# An antibody Fv against a helix-turn-helix regulator, mutant by mutant

The target was a helix-turn-helix transcriptional regulator from Chitinophagaceae: MVKSNSQRYYRDEQLLAFIGAKMKEIRLSKDISIGVLAKECKVDDSQISRMEHGKVNFSMSMLYRIAEVLKVAPRDLLPPL

The starting binder was an antibody Fv: VH: EVQLVQSGAEVKKPGESLKISCKGSGYTFTRSDMHWVRQAPGQRLEWMGSIDLEDGIPAYNQKFKDRFVFSLDTSVSTAYLQISSLKAEDTAVYYCARSYGIIMHYWGQGTTVTVSS VL: DIQMTQSPSSVSASVGDRVTITCSASQGIYNFLNWYQQKPGKAPKLLIYHADKLESGVPSRFSGSGSGTDFTLTISSLQPEDFATYYCQYHLQVPYTFGGGTKLEIK

Modelled complex:
């Protein structure tokens, strides 16, 4: 679960918005509910919603777990180089 | 074949209220977002907000959060836009648009609302 | 809020011409930009999503390009049915914002 420590680290709001929007796009295209993703990531539904709105500066481990649940490569959640 | 059919044109007086319907067909109604977009005469398209068709939670553009209410009735595959305390500046065409993913792929035909004294 | 500046506001062109319409965002938006076509009295129709991806059923003469802040919609060989107003739309974070539109008139 992403917590207060992430609020004190470097934070790129545009990047978080990108990742959140991409998460939501892929999740919906695969007909996966917020509840299913939350359960598989061991967070509550509100945390997934906050992530999808770019409100959470979550860990690399969480990024990889989300990618795993959504059955995509982690790079598919990141902006192109 | 996804279709969004909106209720017919409305002519109202200031202070009245109205409720526009948007009925979806040809697709699972839930697990999507319904967006509301307005276009005043001669003006650009303006995003009013959306409602999550799965859980019914709306997200409003801050400009529209006071007199505008989004709702849904999934039993009849219909989303609603309710406007209260109508003003002359509410005169516009109101569109519903359904996203697939995060992209508004499907649009209703629009509902023309005229508010005049 | 992100401002979307569209230019030109109008353009007049002949059938067969190449037409380019631009849209600029007030800050970087990656590729989260869509293009719509709207004919008088009709709902908008999605043409291009994510800056450069062609929507199903849209003729291949339409193409989009750009990323970051500057985006273009190109019609490679203008047809009579392309008379319309064209809008770009920002779609990364709420509130989503449309450009002011470009009215394309066919000579």
């Amino acid at each position: 679960m992403v917590k207060s420590n992430s609020q004190r680290y470097y934070r790129d709001e545009q990047l978080l918005a990108f990742i959140g929007a991409k998460m939501k796009e892929i999740r919906l295209s695969k007909d996966i509910s917020i509840g299913v993703l939350a359960k598989e990531c061991k967070v509550d539904d509100s945390q997934i919603s906050r992530m999808e709105h770019g409100k959470v500066n979550f860990s690399m481990s969480m990024l990889y777990r989300i990618a795993e649940v959504l059955k995509v490569a982690p790079r598919d959640l990141l902006p192109p180089l | 074949e996804v279709q969004l059919v909106q209720s017919g044109a409305e002519v109202k007086k200031p202070g009245e209220s109205l409720k526009i319907s948007c009925k979806g067909s040809g697709y699972t109604f839930t697990r999507s977002d319904m967006h509301w977009v307005r276009q005043a005469p001669g003006q650009r398209l303006e995003w009013m907000g959306s409602i999550d068709l799965e859980d019914g939670i709306p997200a409003y553009n801050q400009k529209f959060k006071d007199r505008f209410v989004f709702s849904l009735d999934t039993s009849v595959s219909t989303a609603y836009l309710q406007i209260s305390s109508l003003k002359a500046e509410d005169t516009a065409v109101y569109y519903c648009a359904r996203s697939y993913g995060i992209i508004m792929h499907y649009w209703g035909q629009g509902t023309t609302v005229t508010v005049s004294s | 809020d992100i401002q979307m500046t569209q230019s030109p506001s109008s353009v007049s062109a002949s059938v067969g011409d190449r037409v380019t319409i631009t849209c600029s965002a007030s800050q970087g938006i990656y590729n989260f930009l869509n293009w719509y076509q709207q004919k008088p009295g009709k709902a908008p129709k999605l043409l291009i999503y994510h800056a450069d991806k062609l929507e199903s059923g849209v003729p291949s003469r339409f193409s989009g390009s750009g990323s970051g802040t500057d985006f273009t919609l190109t019609i490679s060989s203008l047809q009579p049915e392309d008379f319309a107003t064209y809008y770009c739309q920002y779609h990364l974070q709420v509130p989503y914002t449309f450009g002011g539109g470009t009215k394309l008139e066919i000579k």

Heavy- and light-chain residues carry the prefixes H: and L:, and target residues carry none. Numbering is sequential along each chain and follows no antibody scheme.

The site lay mostly along a helical stretch from Glu13 to Leu28, where nonpolar Leu15, Ala17, Phe18 and Ala21 sat among polar residues such as Gln14, Lys24, Glu25 and Arg27. It also took in helical Ile34, Ser49 and His53, and the loop residues Asp12, Asp31, Ile32, Ser33 and Pro79.

All structures and outcomes here were predicted by a model, and none was tested by experiment. Each mutant was made from the current lead, the best design up to that point, beginning with the starting Fv.

## The loops of both chains

For H:Arg31His/H:Ile103Val, the model expected binding to fall. The mutations replaced a long cation in CDR-H1 with a mostly neutral ring and shortened a nonpolar side chain in CDR-H3. Neither the starting Fv nor the mutant could be placed reliably on the target, so no contact explained the loss. The pair was dropped.

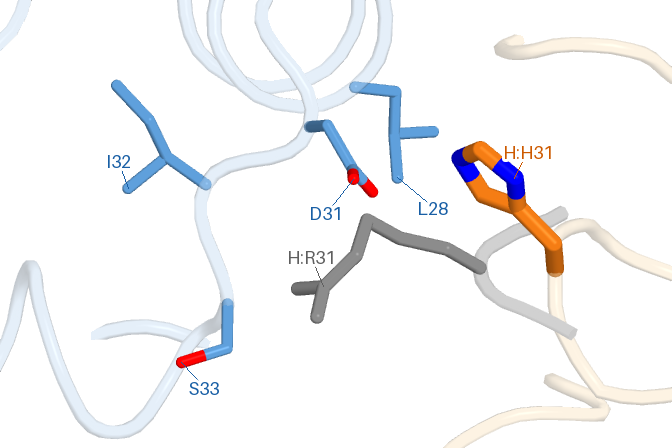
H:Arg31His is shown with Leu28, Asp31, Ile32 and Ser33, with the old side chain gray, the new one orange and target residues blue, as in all close-ups. In every panel, a dashed line is a polar contact in that particular model; the text follows the consensus of the predictions, so the two can differ.

My read of the prediction for H:Ile103Leu was probably no real difference in affinity. This CDR-H3 mutation moved a branch point while preserving size and nonpolar character, which may be why it was tolerated. The binding geometry remained uncertain, and isoleucine stayed.

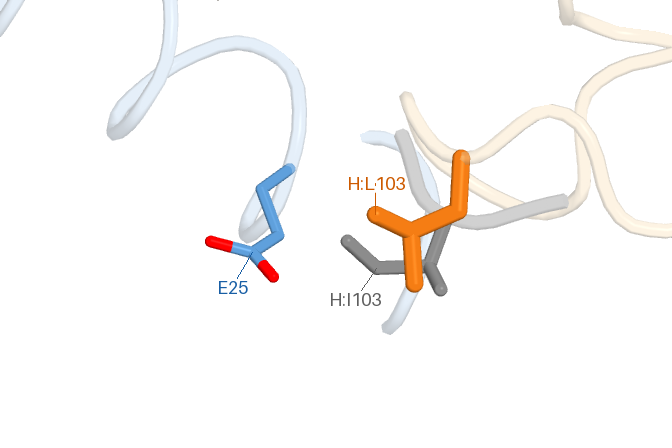
H:Ile103Leu is shown with Glu25.

With L:Gly28Thr/L:His50Arg, recognition of the target was predicted to deteriorate. Threonine restricts the backbone more than the CDR-L1 glycine it replaced, and arginine brought length and positive charge to CDR-L2. Without a trustworthy complex, neither could be singled out, and both were discarded.

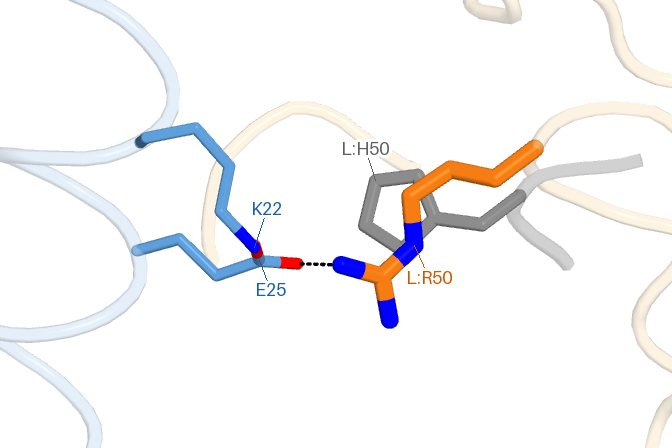
L:His50Arg is shown with Lys22 and Glu25.

The model expected weaker binding from H:Asp33Tyr/L:Gly28Asp. CDR-H1 traded an acid for a bulky aromatic ring, while CDR-L1 gained an acid. Both mutants that replaced L:Gly28 had fared worse, but each carried another mutation and lacked a dependable structure, so the glycine's importance stayed unsettled. Neither mutation was kept.

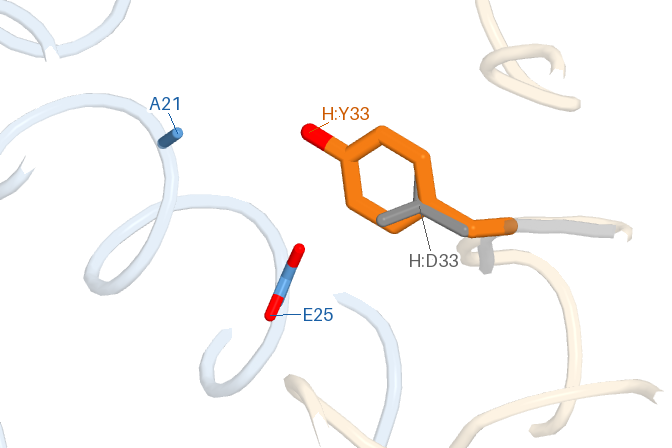
H:Asp33Tyr is shown with Ala21 and Glu25, the old binder superimposed on the new pose.

I read the computed result for H:Ile102Arg as a probable loss in affinity. A nonpolar CDR-H3 side chain became a charged one, which is costly to bury, although the placement was too uncertain to show whether it was buried. The starting Fv remained the current lead.

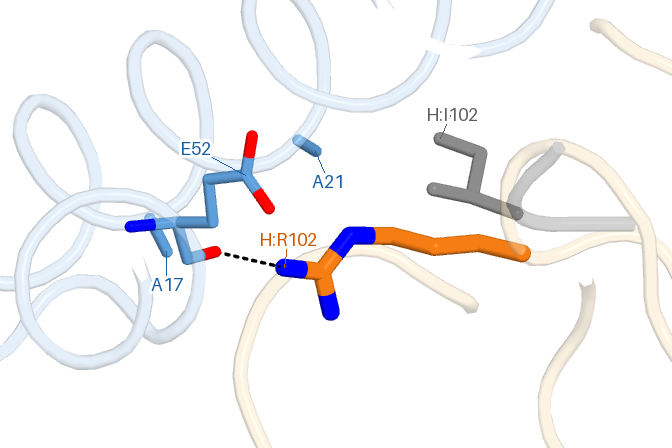
H:Ile102Arg is shown with Ala17, Ala21 and Glu52, the old binder overlaid on the new pose.

With H:Arg31Trp, recognition was expected to worsen. Tryptophan put a broad, rigid ring where CDR-H1 had offered a flexible cation. No reliable contacts were available to distinguish the effect of lost charge from that of added bulk, and arginine was retained.

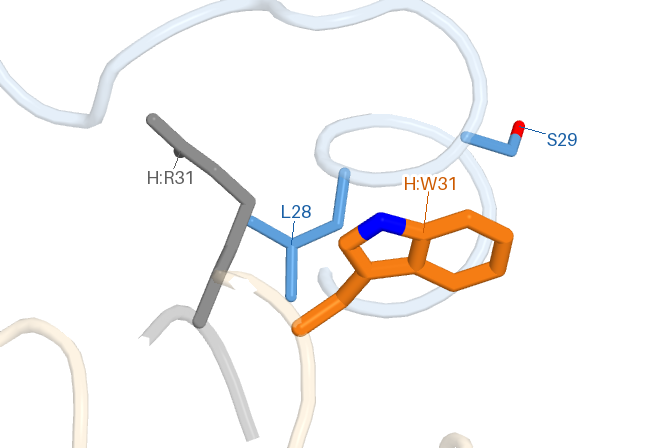
H:Arg31Trp is shown with Leu28 and Ser29, the old binder superimposed on the new pose.

## CDR-L1 and CDR-H3

For L:Ile29Arg, the model expected binding to rise, and this mutant became the current lead. Where the earlier complex had been ill-defined, the Fv now had a credible position on the target. The new CDR-L1 arginine formed a salt bridge with Asp12 and a backbone hydrogen bond with Gln14. A cation suited this acidic edge of the site, though seeing a new contact does not establish that it caused a gain.

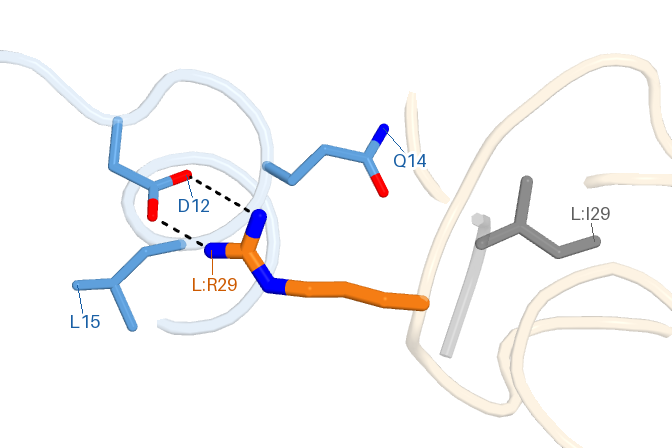
L:Ile29Arg is shown with Asp12, Gln14 and Leu15, the old binder overlaid on the new pose.

My read on H:Tyr100Lys was a probable gain in predicted affinity, and it was carried forward. Neither tyrosine nor lysine at this CDR-H3 position touched the target consistently, so the contacts did not explain the result. An indirect effect on loop shape or overall charge was possible.

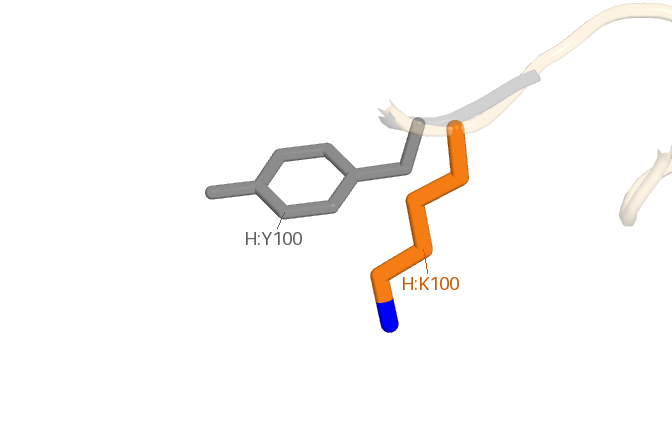
H:Tyr100Lys is shown with no target residue near enough to draw.

With L:Arg29Ser, recognition was predicted to continue much as before. Serine gave up the salt bridge to Asp12 and the hydrogen bond to Gln14, and found no lasting partner instead. The earlier gain therefore probably owed more to replacing isoleucine with a polar residue than to arginine's particular contacts. The current lead kept L:Arg29.

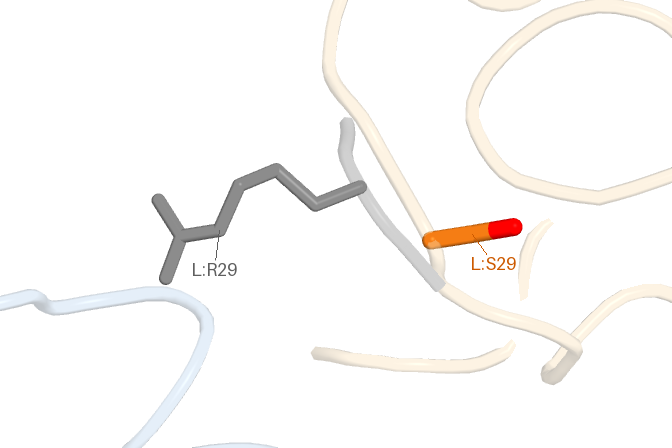
L:Arg29Ser is shown with the old binder superimposed on the new pose and no target residue close enough to draw.

## The helix face from Gln14 to Lys24

For L:Tyr30His/L:Phe32Leu, the model expected binding to fall sharply. In the current lead, these CDR-L1 aromatics covered a largely nonpolar patch: L:Tyr30 lay against Gln14, Leu15, Phe18 and Pro79, and L:Phe32 against Phe18 and Ala21. Histidine lost Leu15, leucine lost Ala21, and the hydrogen bond from L:His50 to Glu25 also disappeared. The smaller side chains probably covered the patch less well, though their shares of the loss could not be separated. Both were rejected.

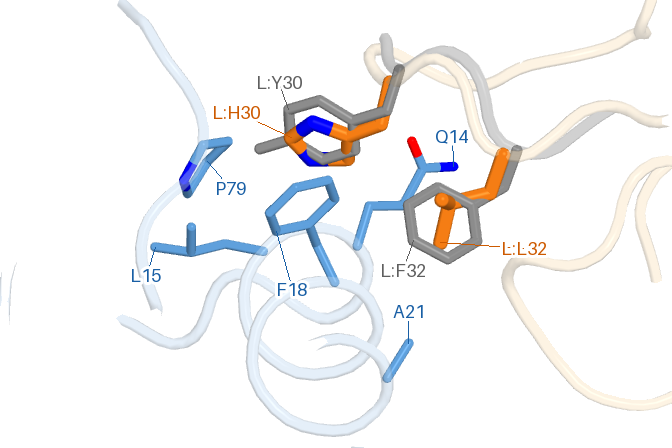
L:Tyr30His/L:Phe32Leu is shown with Gln14, Leu15, Phe18, Ala21 and Pro79.

I read H:Asp33Ser as making probably no real difference to modelled affinity. The CDR-H1 aspartate had formed a salt bridge with Lys24, which serine only grazed, and H:Glu54 lost its contact with the target's Ser33. The bridge seemed dispensable, perhaps because H:Asp52 could also pair with Lys24. The current lead was unchanged.

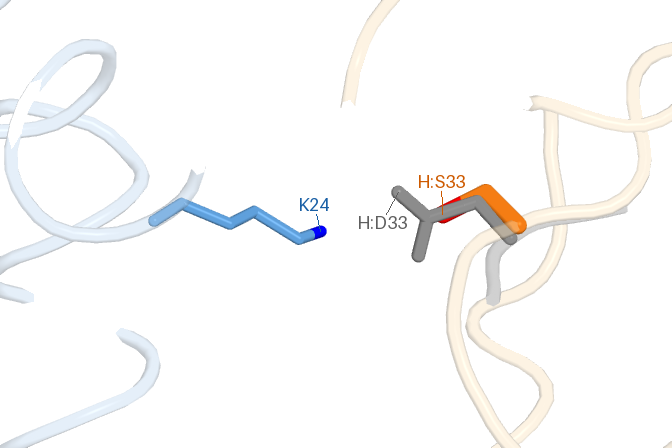
H:Asp33Ser is shown with Lys24.

With L:Tyr30Thr, recognition was predicted to deteriorate severely. Threonine still reached Phe18 but lost the tyrosine's contacts with Gln14, Leu15 and Pro79. Because this mutation came alone, it tied a large loss to this position. A short, branched side chain apparently could not span the surface that the ring had covered, and tyrosine stayed.

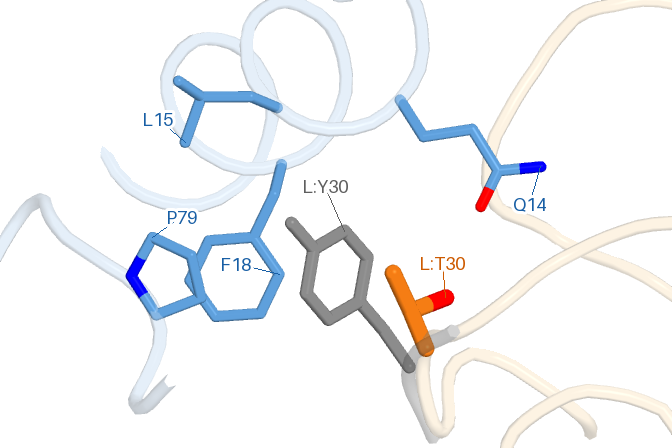
L:Tyr30Thr is shown with Gln14, Leu15, Phe18 and Pro79.

The model expected stronger binding from H:Gly56Leu/L:Gln93Met, and both mutations entered the current lead. In CDR-L3, glutamine had rested on Ala17, whereas methionine also lay against Glu13 and Gln14. Its flexible, nonpolar chain plausibly suited the carbon portions of those polar residues.

Neither glycine nor leucine at the CDR-H2 position held a contact with the target, but neighbouring H:Asp55 gained a hydrogen bond to Ser49. Leucine might thus have helped by adjusting its loop, and the credit belonged to the pair.

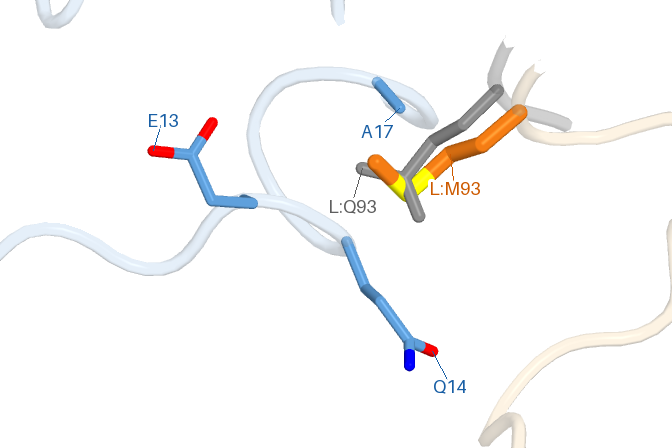
L:Gln93Met is shown with Glu13, Gln14 and Ala17.

My read on H:Ile102Gln/L:Tyr30Ile was probably a large loss in predicted affinity. H:Ile102 had nestled against Ala21, Lys24 and Glu25, while the more polar glutamine merely brushed Ala21. In the light chain, isoleucine retained Gln14, Phe18 and Pro79 but lost Leu15, as had every other replacement for L:Tyr30. Poorer packing at either position could have contributed, and a new hydrogen bond from H:Asp55 to His53 did not compensate. The pair was discarded.

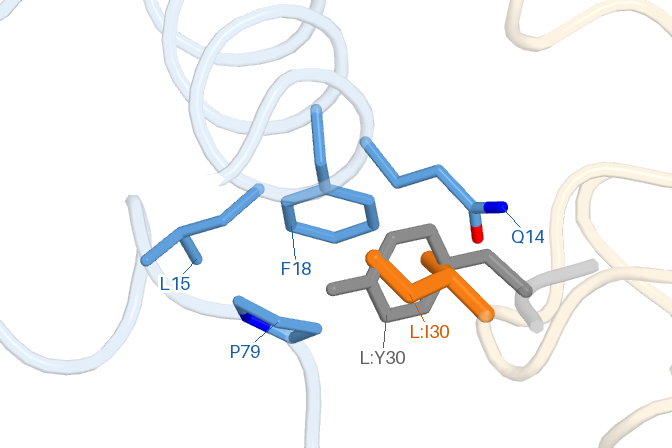
L:Tyr30Ile is shown with Gln14, Leu15, Phe18 and Pro79.

## Polar positions in and around the interface

With H:Ser99Thr/L:Asp52Thr, recognition was expected to stay about the same. These positions, in CDR-H3 and CDR-L2, had no persistent contact with the target before or after mutation. H:Asp55 again picked up a hydrogen bond to His53 without evident benefit, and the pair was not adopted.

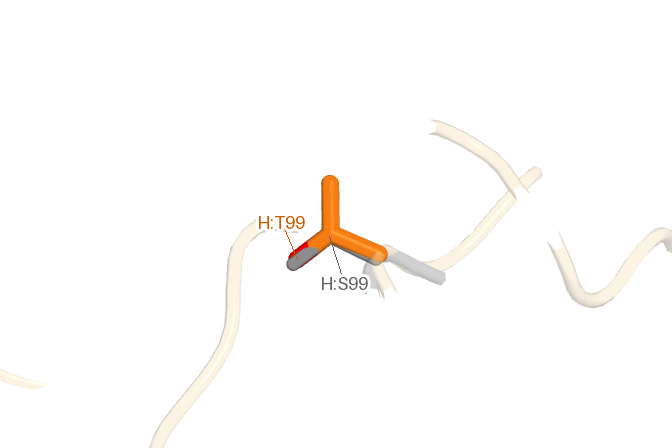
H:Ser99Thr is shown with no target residue near enough to draw.

For H:Arg31Val/H:Asp55Lys, the model expected binding to fall. H:Arg31 had formed a salt bridge with the target's Asp31 and leaned on Ser33, despite lying near the like charge of Arg27. Valine made only glancing contact with Leu28. In CDR-H2, lysine exchanged the aspartate's hydrogen bond and packing with Ser49 for contact with Ile34.

The salt bridges from H:Asp52 to Lys24 and from H:Glu54 to Arg27 were lost as well. A cation may have unsettled this acidic loop, but removing H:Arg31 could also have mattered. Neither mutation was kept.

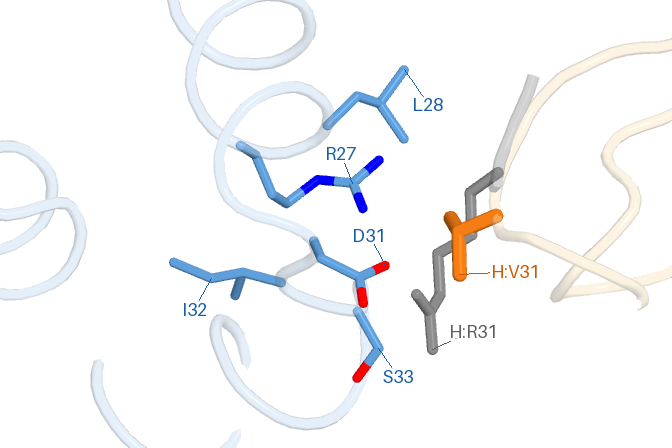
H:Arg31Val is shown with Arg27, Leu28, Asp31, Ile32 and Ser33.

I read L:Asp52Thr alone as probably making no real difference to computed affinity. Neither side chain engaged the target steadily, consistent with the earlier neutral pair that included this mutation. The acid appeared to matter little, and the current lead stood.

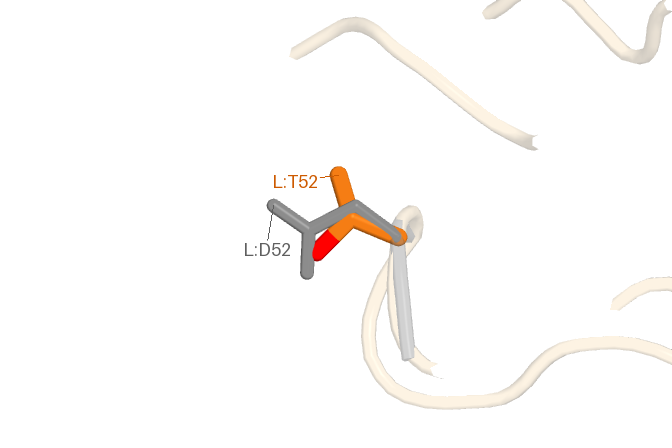
L:Asp52Thr is shown with no target residue close enough to draw.

## The whole interface

The best design carried H:Gly56Leu/H:Tyr100Lys/L:Ile29Arg/L:Gln93Met. It was predicted to bind far better than the starting Fv, and its interface was modelled with confidence.

Its sequence was: VH: EVQLVQSGAEVKKPGESLKISCKGSGYTFTRSDMHWVRQAPGQRLEWMGSIDLEDLIPAYNQKFKDRFVFSLDTSVSTAYLQISSLKAEDTAVYYCARSKGIIMHYWGQGTTVTVSS VL: DIQMTQSPSSVSASVGDRVTITCSASQGRYNFLNWYQQKPGKAPKLLIYHADKLESGVPSRFSGSGSGTDFTLTISSLQPEDFATYYCQYHLMVPYTFGGGTKLEIK

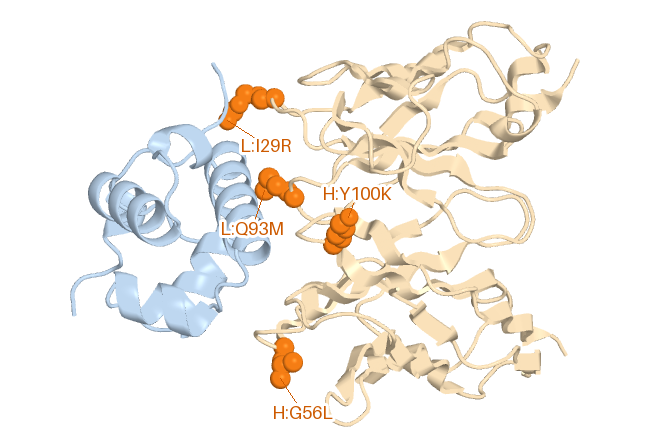
The final complex is shown with the target pale blue, the binder pale orange and the side chains that differ from the start as orange spheres.

The predictions favored broad coverage of the nonpolar patch around Phe18. The clearest preference was for a large aromatic ring at L:Tyr30, reaching Leu15 and Pro79. L:Phe32, L:Leu92 and L:Met93 packed alongside it, and H:Ile102 continued the nonpolar contact past Ala21, although the evidence for each was less direct. A polar residue was preferred to L:Ile29, and lysine to H:Tyr100, neither apparently needing a steady target contact.

Beyond that patch, the favored design met Lys24 and Arg27 with the acids H:Asp52 and H:Glu54, and the target's Asp31 with H:Arg31. Hydrogen bonds joined H:Asp55 to Ser49 and L:His50 to Glu25. Not every salt bridge was needed, since serine could stand in for either L:Arg29 or H:Asp33.

The predictions argued most strongly against shrinking L:Tyr30. They also disfavored arginine at H:Ile102 and tryptophan at H:Arg31. On the weaker evidence of paired mutations, they cautioned against replacing L:Gly28, shrinking L:Phe32, putting glutamine at H:Ile102 or reversing the charge of H:Asp55.